# Side-chain swaps in an antibody Fv against a DUF3846 protein

The target was a DUF3846 domain-containing protein from Oscillospiraceae.

Target sequence: MKILVIEPEKAPYEKEIGDDIHDMQAIVGGCIEPIYFEPKETAIAWCNDEFLLNGSQPNRIVGNVLVHGTFFVSGNYMNEYGEWDSCSLTDDQIKKYSEMFETPIIVLEQMQATEIEVENTPDEEMADGPADKPEPEIAM

Starting Fv, numbered sequentially along each chain: VH: QVQLVQSGAEVKKPGASVKVSCKASGYTFVDLFMNWVRQAPGQGLEWMGEIFPIFGKTYYDEKFQGRVTMTRDTSISTAYMELSRLRSDDTAVYYCARPGLMVRTGLAYWGQGTTVTVSS VL: DIQMTQSPSFLSASVGDRVTITCRASQSIHNYLAWYQQKPEKAPKRLIYKASTLTSGVPSRFSGSGSGTEFTLTISSLQPEDFATYYCQQYVLLPLTFGQGTKLEIK

Folding the sequences together gives this model.
């Protein structure tokens, strides 16, 4: 199924995975937890259920949750047995959620801090932010 | 250990405003939303709203929209709730509360409460 | 908004009794339901979250069950310290909403 993956410090990207729970757990690095951020529940965000305990960094605000670590969005539908099940996102959903989750929270924090420093120090050096990219030597 | 320590009791006249503080310790303040819940004498619990410490984004119950303002100061790990144009039925105990560290756990930790009395 | 309705509003029981409190949601909240205990002049204490998970340190005589719209808090053998007011709460959608409460009193 086609999903949207959101990693800390990265833009959202599409990924094709199987519909097995182990494929979902591999994305988030542990047990999954749903976040219901769409009122009609046509899409679900899946995060690590212990993301505040496992040292993960802040990622995005999803509904009323500040999610840490990698999460992903899948489609959600009522199957022929009357049960909710995961499915591929539509192209419209991919576009919508890519825009919704475009900017990592750490980038927004750095932009806010940089704006304060620019007002006080005209020759601002930004460690991180939209002007810089991650150092390639940091292997993850 | 997590602690939420609230400001002391307040007595106000109708039409005034009150600002309650909630100082957090024992966790990273910006990681979790701060919630405000009130309880009138002999009544149940009523959710007022929550604030995201990142950028101070707020969500208010419609009942309080236009009268409540939630803010925070991240430098001292403190959240604030201000209620304006007070009425006698705003007499209540006001609590701050935060969720647990696992995802979607309800309100795991509560402040001691701040009694606000509104009387003429 | 999701309405939470508790039953009963008042319950009189003796030490050693098994008590059951019911909470109904106006729409599915999946398992995102918490139970709180509140004693007079004290802040609420979370007993249970995700419908059935006990908070660390809560006695095993407390249990929660249910999903969707119907939920139950059970105290298997009532102790003197269990006389309090109990609230259910949904936390799936904003605004967060509480049940009206169940006051558990000594018979």
């Amino acid at each position: 199924m086609k999903i949207l993956v959101i990693e800390p410090e990265k833009a959202p990207y599409e990924k094709e995975i199987g519909d097995d729970i182990h494929d979902m757990q591999a994305i988030v690095g542990g047990c999954i937890e749903p976040i219901y951020f769409e009122p009609k529940e046509t899409a679900i965000a899946w995060c690590n259920d212990e993301f505040l305990l496992n040292g993960s960094q802040p990622n995005r605000i999803v509904g009323n949750v500040l999610v840490h670590g990698t999460f992903f969005v899948s489609g959600n539908y009522m199957n022929e047995y009357g049960e909710w099940d995961s499915c591929s996102l539509t192209d419209d959903q991919i576009k919508k959620y890519s825009e919704m989750f475009e900017t990592p929270i750490i980038v927004l924090e750095q932009m806010q801090a940089t704006e304060i420093e620019v007002e006080n120090t005209p020759d601002e050096e930004m460690a991180d932010g939209p002007a810089d990219k991650p150092e390639p030597e940091i292997a993850m | 250990q997590v602690q939420l320590v609230q400001s002391g009791a307040e007595v106000k006249k109708p039409g005034a405003s009150v600002k309650v503080s909630c100082k957090a310790s024992g966790y990273t303040f910006v990681d979790l939303f701060m919630n405000w819940v009130r309880q009138a004498p002999g009544q149940g619990l009523e959710w007022m709203g929550e604030i995201f410490p990142i950028f101070g984004k707020t969500y208010y119950d419609e009942k309080f929209q236009g009268r409540v303002t939630m803010t925070r100061d991240t430098s001292i790990s403190t959240a604030y709730m201000e209620l304006s144009r007070l009425r006698s039925d705003d007499t209540a105990v006001y609590y701050c509360a935060r969720p647990g560290l696992m995802v979607r756990t309800g309100l795991a930790y509560w402040g001691q409460g701040t009694t606000v009395t509104v009387s003429s | 908004d999701i309405q939470m309705t508790q039953s009963p509003s008042f319950l009189s029981a003796s030490v050693g009794d098994r008590v059951t409190i019911t909470c109904r949601a106006s729409q599915s909240i999946h398992n995102y339901l918490a139970w709180y205990q509140q004693k007079p002049e004290k802040a609420p204490k979370r007993l249970i979250y995700k419908a059935s998970t006990l908070t660390s340190g809560v006695p095993s005589r407390f249990s929660g069950s249910g999903s969707g719209t119907e939920f139950t808090l059970t105290i298997s053998s009532l102790q003197p310290e269990d006389f309090a007011t109990y609230y259910c709460q949904q936390y799936v959608l904003l605004p967060l909403t509480f049940g009206q409460g169940t006051k558990l009193e000594i018979k």

All structures and outcomes here were computed rather than measured.

## Design 1: tyrosine in place of VH Gly100, histidine in place of VH Met102

In CDR-H3, Gly100 grazed target Leu52, and Met102 lay against target Asp49 and Glu50. Together, the swaps were predicted to weaken binding, so the starting Fv remained the reference, the best design so far. No reliable pose emerged. A ring replacing glycine may have crowded the loop, but neither swap was tested alone.

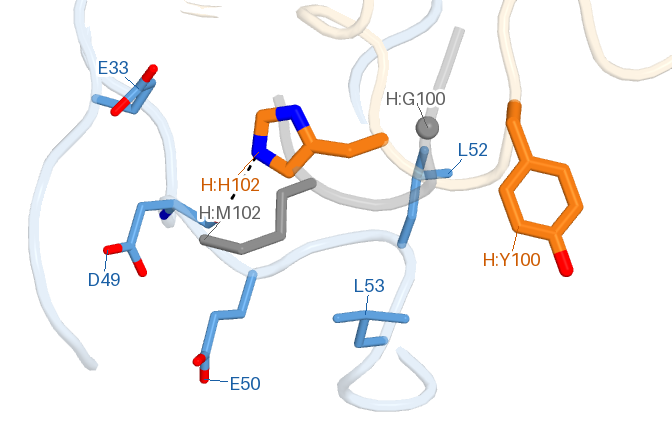
VH Tyr100 and His102 (orange) in place of glycine and methionine (gray), with target Asp49, Glu50 and Leu52 (blue). The close-ups each come from a single predicted structure, whose polar contacts are dashed; a bond that most other predictions lack is treated as absent in the text.

## Design 2: asparagine in place of VH Arg104

Arg104 of CDR-H3 hydrogen-bonded to target Asn64. The swap was predicted to strengthen binding, and this design became the reference. Asn104 only brushed target Glu33, and the binder shifted, costing VH Leu32 and Val103 some packing. These contacts did not explain the gain, although a shorter side chain may have been easier to accommodate.

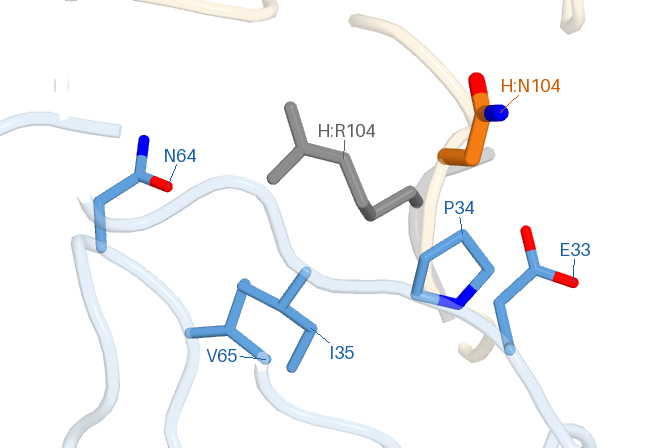
Asparagine in place of VH Arg104, with target Glu33 and Asn64.

## Design 3: lysine in place of VL His30

In CDR-L1, His30 rested against target Tyr36 and Glu41 and hydrogen-bonded to the latter. Lysine was predicted to weaken binding greatly and was discarded. The complex could not be modelled with confidence, but a flexible, charged chain was apparently a poor substitute for the compact ring, even near a glutamate.

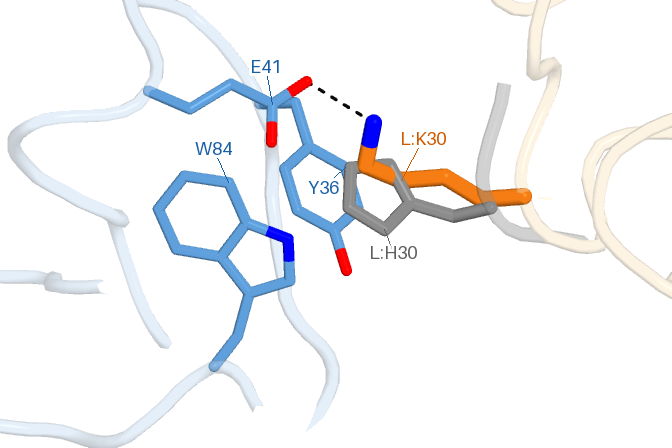
Lysine in place of VL His30, with target Tyr36 and Glu41.

## Design 4: tyrosine in place of VL His30

The same histidine, partner of target Tyr36 and Glu41, gave way to another ring. Predicted binding weakened sharply, and the reference kept His30. Again there was no trustworthy pose. Tyrosine is longer and places its polar group differently, so the site probably depended on histidine's size and hydrogen-bond geometry.

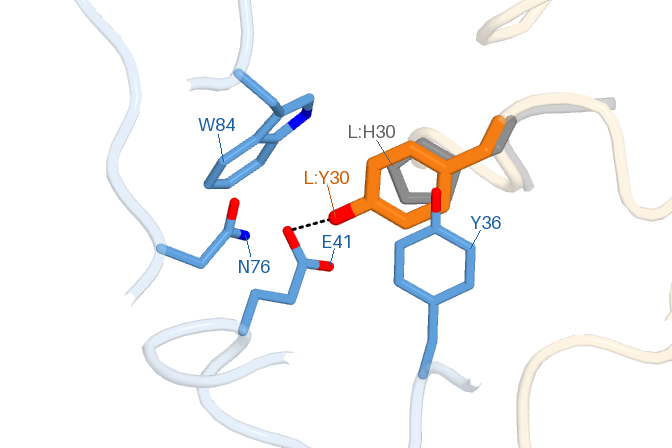
Tyrosine in place of VL His30, with target Tyr36, Glu41 and Trp84.

## Design 5: valine in place of VH Phe55

Phe55 of CDR-H2 contacted target Ile61, Ile105, Leu108 and Gln112. Valine was predicted to strengthen binding greatly and joined Asn104 in the reference.

Val55 nestled against Ile105, Leu108 and Glu109 on a target helix, and its backbone hydrogen-bonded to target Gln112. As the pose adjusted, VH Asp31, Leu32 and Phe52 gained contacts, while VH Phe33 and Glu50 lost some. The smaller hydrophobic group probably let the loop settle closer to the helix.

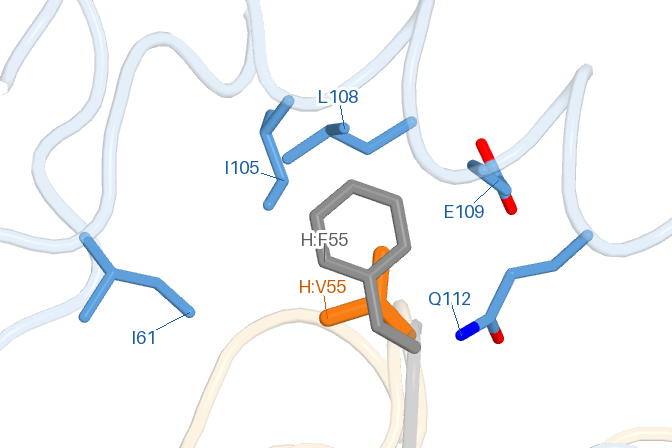
Valine in place of VH Phe55, with the old binder laid onto the new pose beside target Ile105, Leu108, Glu109 and Gln112.

## Design 6: leucine in place of VH Ile54

The neighbouring Ile54 touched target Pro58, Leu66, Ile105 and Glu109. Its isomer was predicted to weaken binding severely, so the reference stood. Leu54 kept only the helix contacts, and VH Phe52 parted from target Asn64 and Val65. Isoleucine branches nearer the backbone, and that shape likely filled this site better.

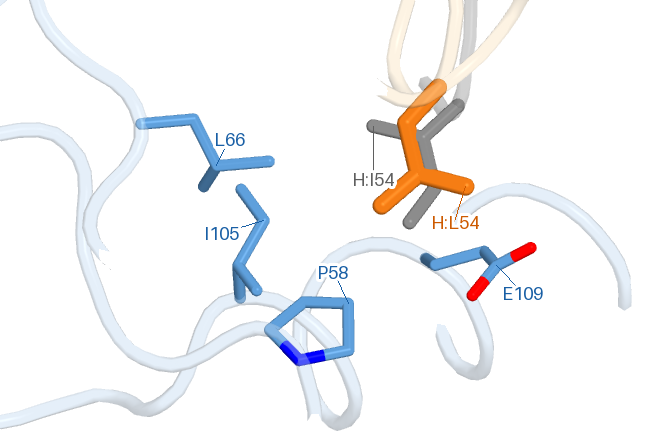
Leucine in place of VH Ile54, with target Pro58, Leu66, Ile105 and Glu109.

## Design 7: tryptophan in place of VH Tyr109

Tyr109, at the end of CDR-H3, had no consistent contact with the target. Predicted binding was essentially unchanged, and the swap was not kept. Tryptophan likewise found no lasting partner, which probably explained the tolerance. A new hydrogen bond from VH framework Arg72 to target Gln112 brought no evident benefit.

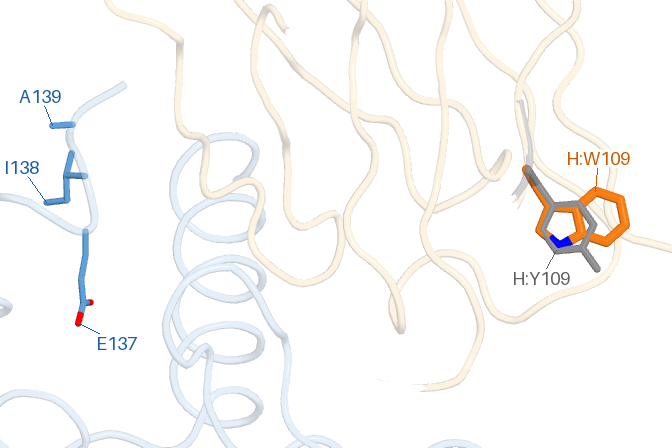
Tryptophan in place of VH Tyr109, with target Glu137, Ile138 and Ala139.

## Design 8: threonine in place of VH Val55, histidine in place of VH Met102

Val55 sat against the target helix, while Met102 by now only skimmed target Asp49, Glu50 and Leu53. The pair was predicted to weaken binding greatly and was dropped.

Thr55 made only glancing contacts, without the backbone hydrogen bond to target Gln112. His102 hydrogen-bonded to the backbone of target Asp49 and leaned on target Glu50. Trading a methyl for a hydroxyl beside a hydrophobic patch was a plausible cause, although histidine's share could not be separated.

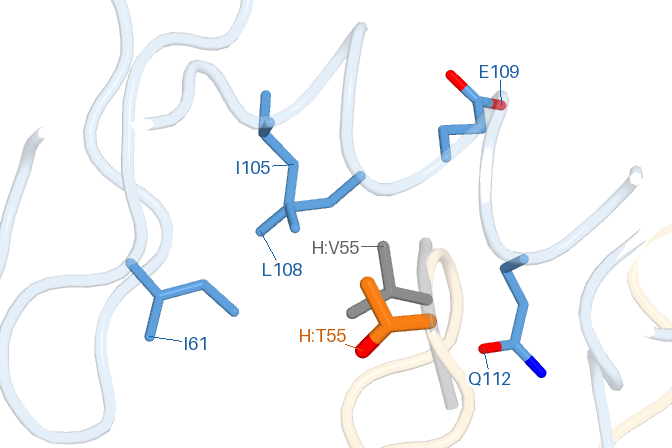
Threonine in place of VH Val55, with target Ile105, Leu108 and Gln112.

## Design 9: threonine in place of VH Met102

Met102, in light contact with target Asp49, Glu50 and Leu53, was next changed alone. Binding was predicted to stay about the same, and the reference retained methionine. Thr102 merely grazed target Asp49, suggesting that neither neutral side chain drew much from this acidic loop.

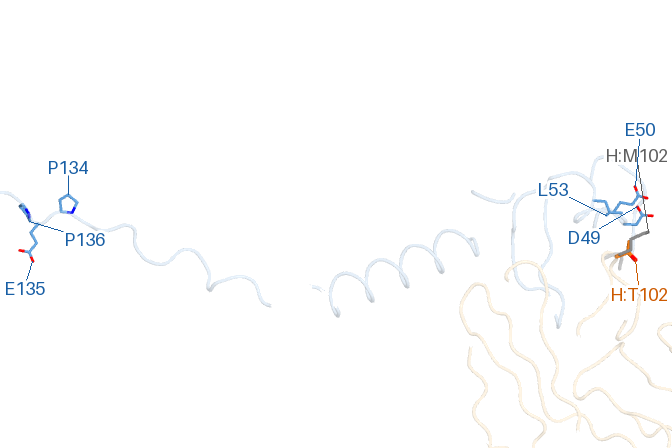
Threonine in place of VH Met102, with target Asp49, Glu50 and Leu53.

## Design 10: asparagine in place of VH Leu101

Leu101 of CDR-H3 lay across target Leu52 and Leu53. The swap made little difference to predicted binding and was not carried forward. Asn101 held only target Leu52. New hydrogen bonds, from the VH Asp31 backbone to target His68 and from VH Arg72 to target Gln112, may have offset the lost packing.

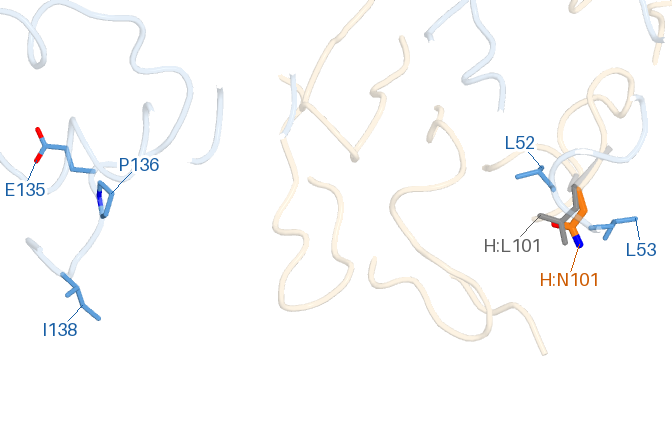
Asparagine in place of VH Leu101, with target Leu52 and Leu53.

## Design 11: glutamate in place of VH Val55, arginine in place of VH Leu101

Both old residues met hydrophobic partners: Val55 at target Ile105 and Leu108, and Leu101 at target Leu52 and Leu53. With the charged replacements, binding was predicted to weaken sharply, and the reference stood.

The Fv adopted a different pose, in which Glu55 scarcely reached the helix and Arg101 hydrogen-bonded to the backbone of target Leu52. A carboxylate probably suited neither the hydrophobic patch nor nearby target Glu109, though arginine may also have contributed.

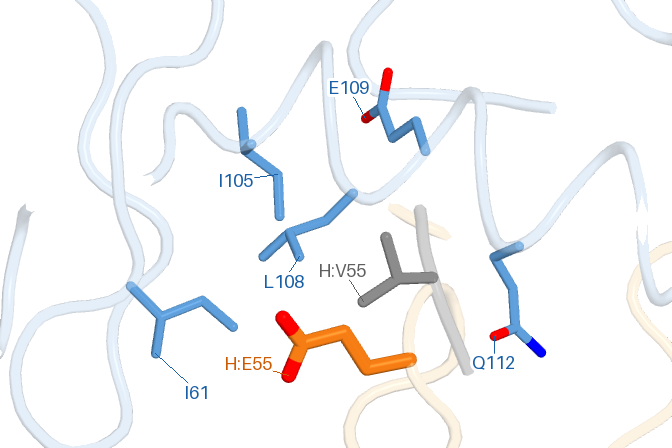
Glutamate in place of VH Val55, with target Ile105, Leu108 and Glu109.

## Design 12: isoleucine in place of VH Tyr59

Tyr59 of CDR-H2 made faint contact with target Ile61 and Gly63. Predicted binding held roughly level, leaving the reference as it was. Ile59 just brushed target Gly63, so the ring had probably added little at this edge of the interface.

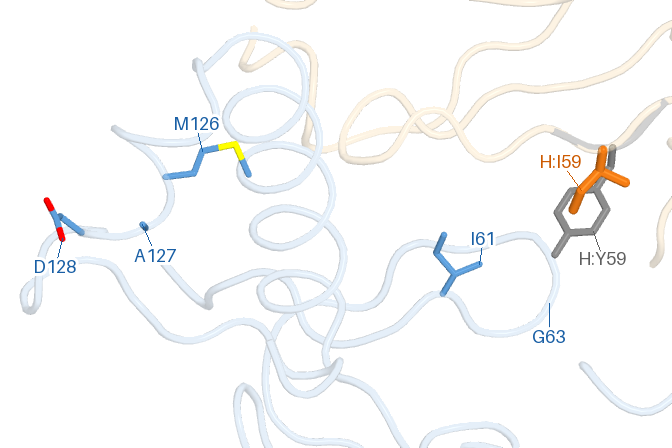
Isoleucine in place of VH Tyr59, with target Ile61 and Gly63.

## Design 13: leucine in place of VH Phe52, arginine in place of VH Met102

Phe52 of CDR-H2 covered target Ile61, Asn64, Val65 and Leu66, while Met102 lay loosely by the acidic loop. The combination was predicted to strengthen binding, and both swaps entered the reference.

Arg102 formed salt bridges with target Asp49 and Glu50 and hydrogen-bonded to the Asp49 backbone. VH Leu52 retained target Ile61 and Leu66, and VH Glu50 regained a hydrogen bond to target Asn64. Charge pairing was a likely source of the gain, but neither swap was isolated.

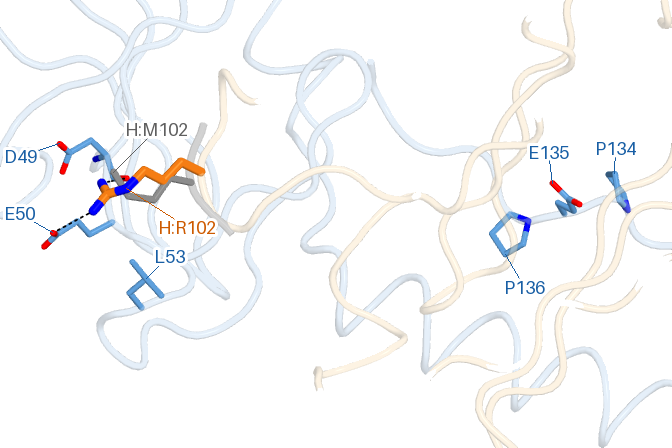
Arginine in place of VH Met102, with target Asp49 and Glu50.

## Design 14: methionine in place of VH Phe33, proline in place of VH Tyr59

Phe33 of CDR-H1 pressed against target Asn64 and Val65, and Tyr59 skimmed target Ile61, Gly63 and Asn64. These swaps were predicted to weaken binding and were set aside. Met33 kept only target Asn64, Pro59 had no stable contact, and VH Asp31 left target His68. Losing the flat ring at position 33, constraining the backbone with proline, or both could have been responsible.

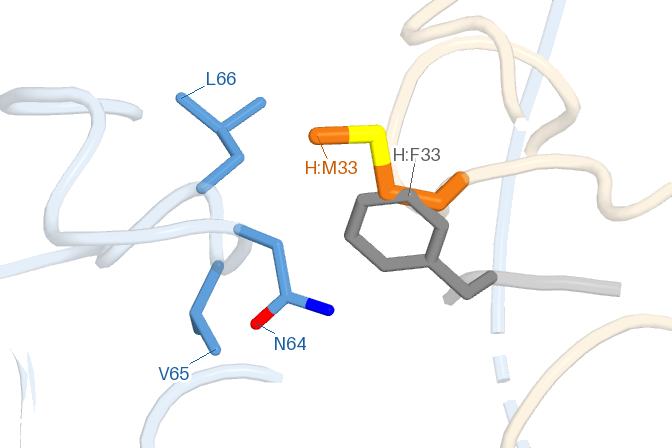
Methionine in place of VH Phe33, with target Asn64 and Val65.

## The resulting Fv

Design 13 was the best overall. Together, its VH Leu52, Val55, Arg102 and Asn104 were predicted to strengthen binding greatly over the start.

Final Fv: VH: QVQLVQSGAEVKKPGASVKVSCKASGYTFVDLFMNWVRQAPGQGLEWMGEILPIVGKTYYDEKFQGRVTMTRDTSISTAYMELSRLRSDDTAVYYCARPGLRVNTGLAYWGQGTTVTVSS VL: DIQMTQSPSFLSASVGDRVTITCRASQSIHNYLAWYQQKPEKAPKRLIYKASTLTSGVPSRFSGSGSGTEFTLTISSLQPEDFATYYCQQYVLLPLTFGQGTKLEIK

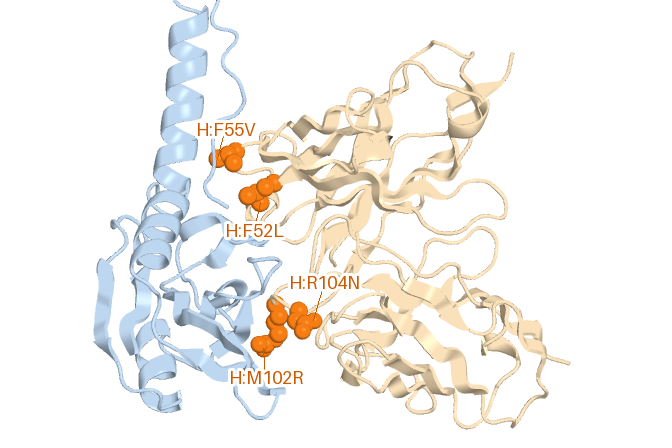
The whole final complex, with the target pale blue, the binder pale orange and side chains that differ from the start as orange spheres.

## What this target wants from a binder

The predictions favored closely fitted hydrophobic side chains in CDR-H2: VH Ile54 and Val55 against the target helix around Ile105, alongside VH Leu52 on target Ile61 and Leu66. They disfavored leucine at 54 and phenylalanine at 55, as well as the paired swaps that put threonine or glutamate at 55.

In CDR-H3, they preferred asparagine to arginine at VH 104 and, in combination with VH Leu52, arginine at VH 102 facing target Asp49 and Glu50. At target Tyr36 and Glu41, they strongly favored VL His30 over lysine or tyrosine. VH Phe33 and Gly100 seemed worth keeping, though each was changed only in a pair. VH positions 59, 101 and 109 tolerated isoleucine, asparagine and tryptophan, respectively, without predicted gain.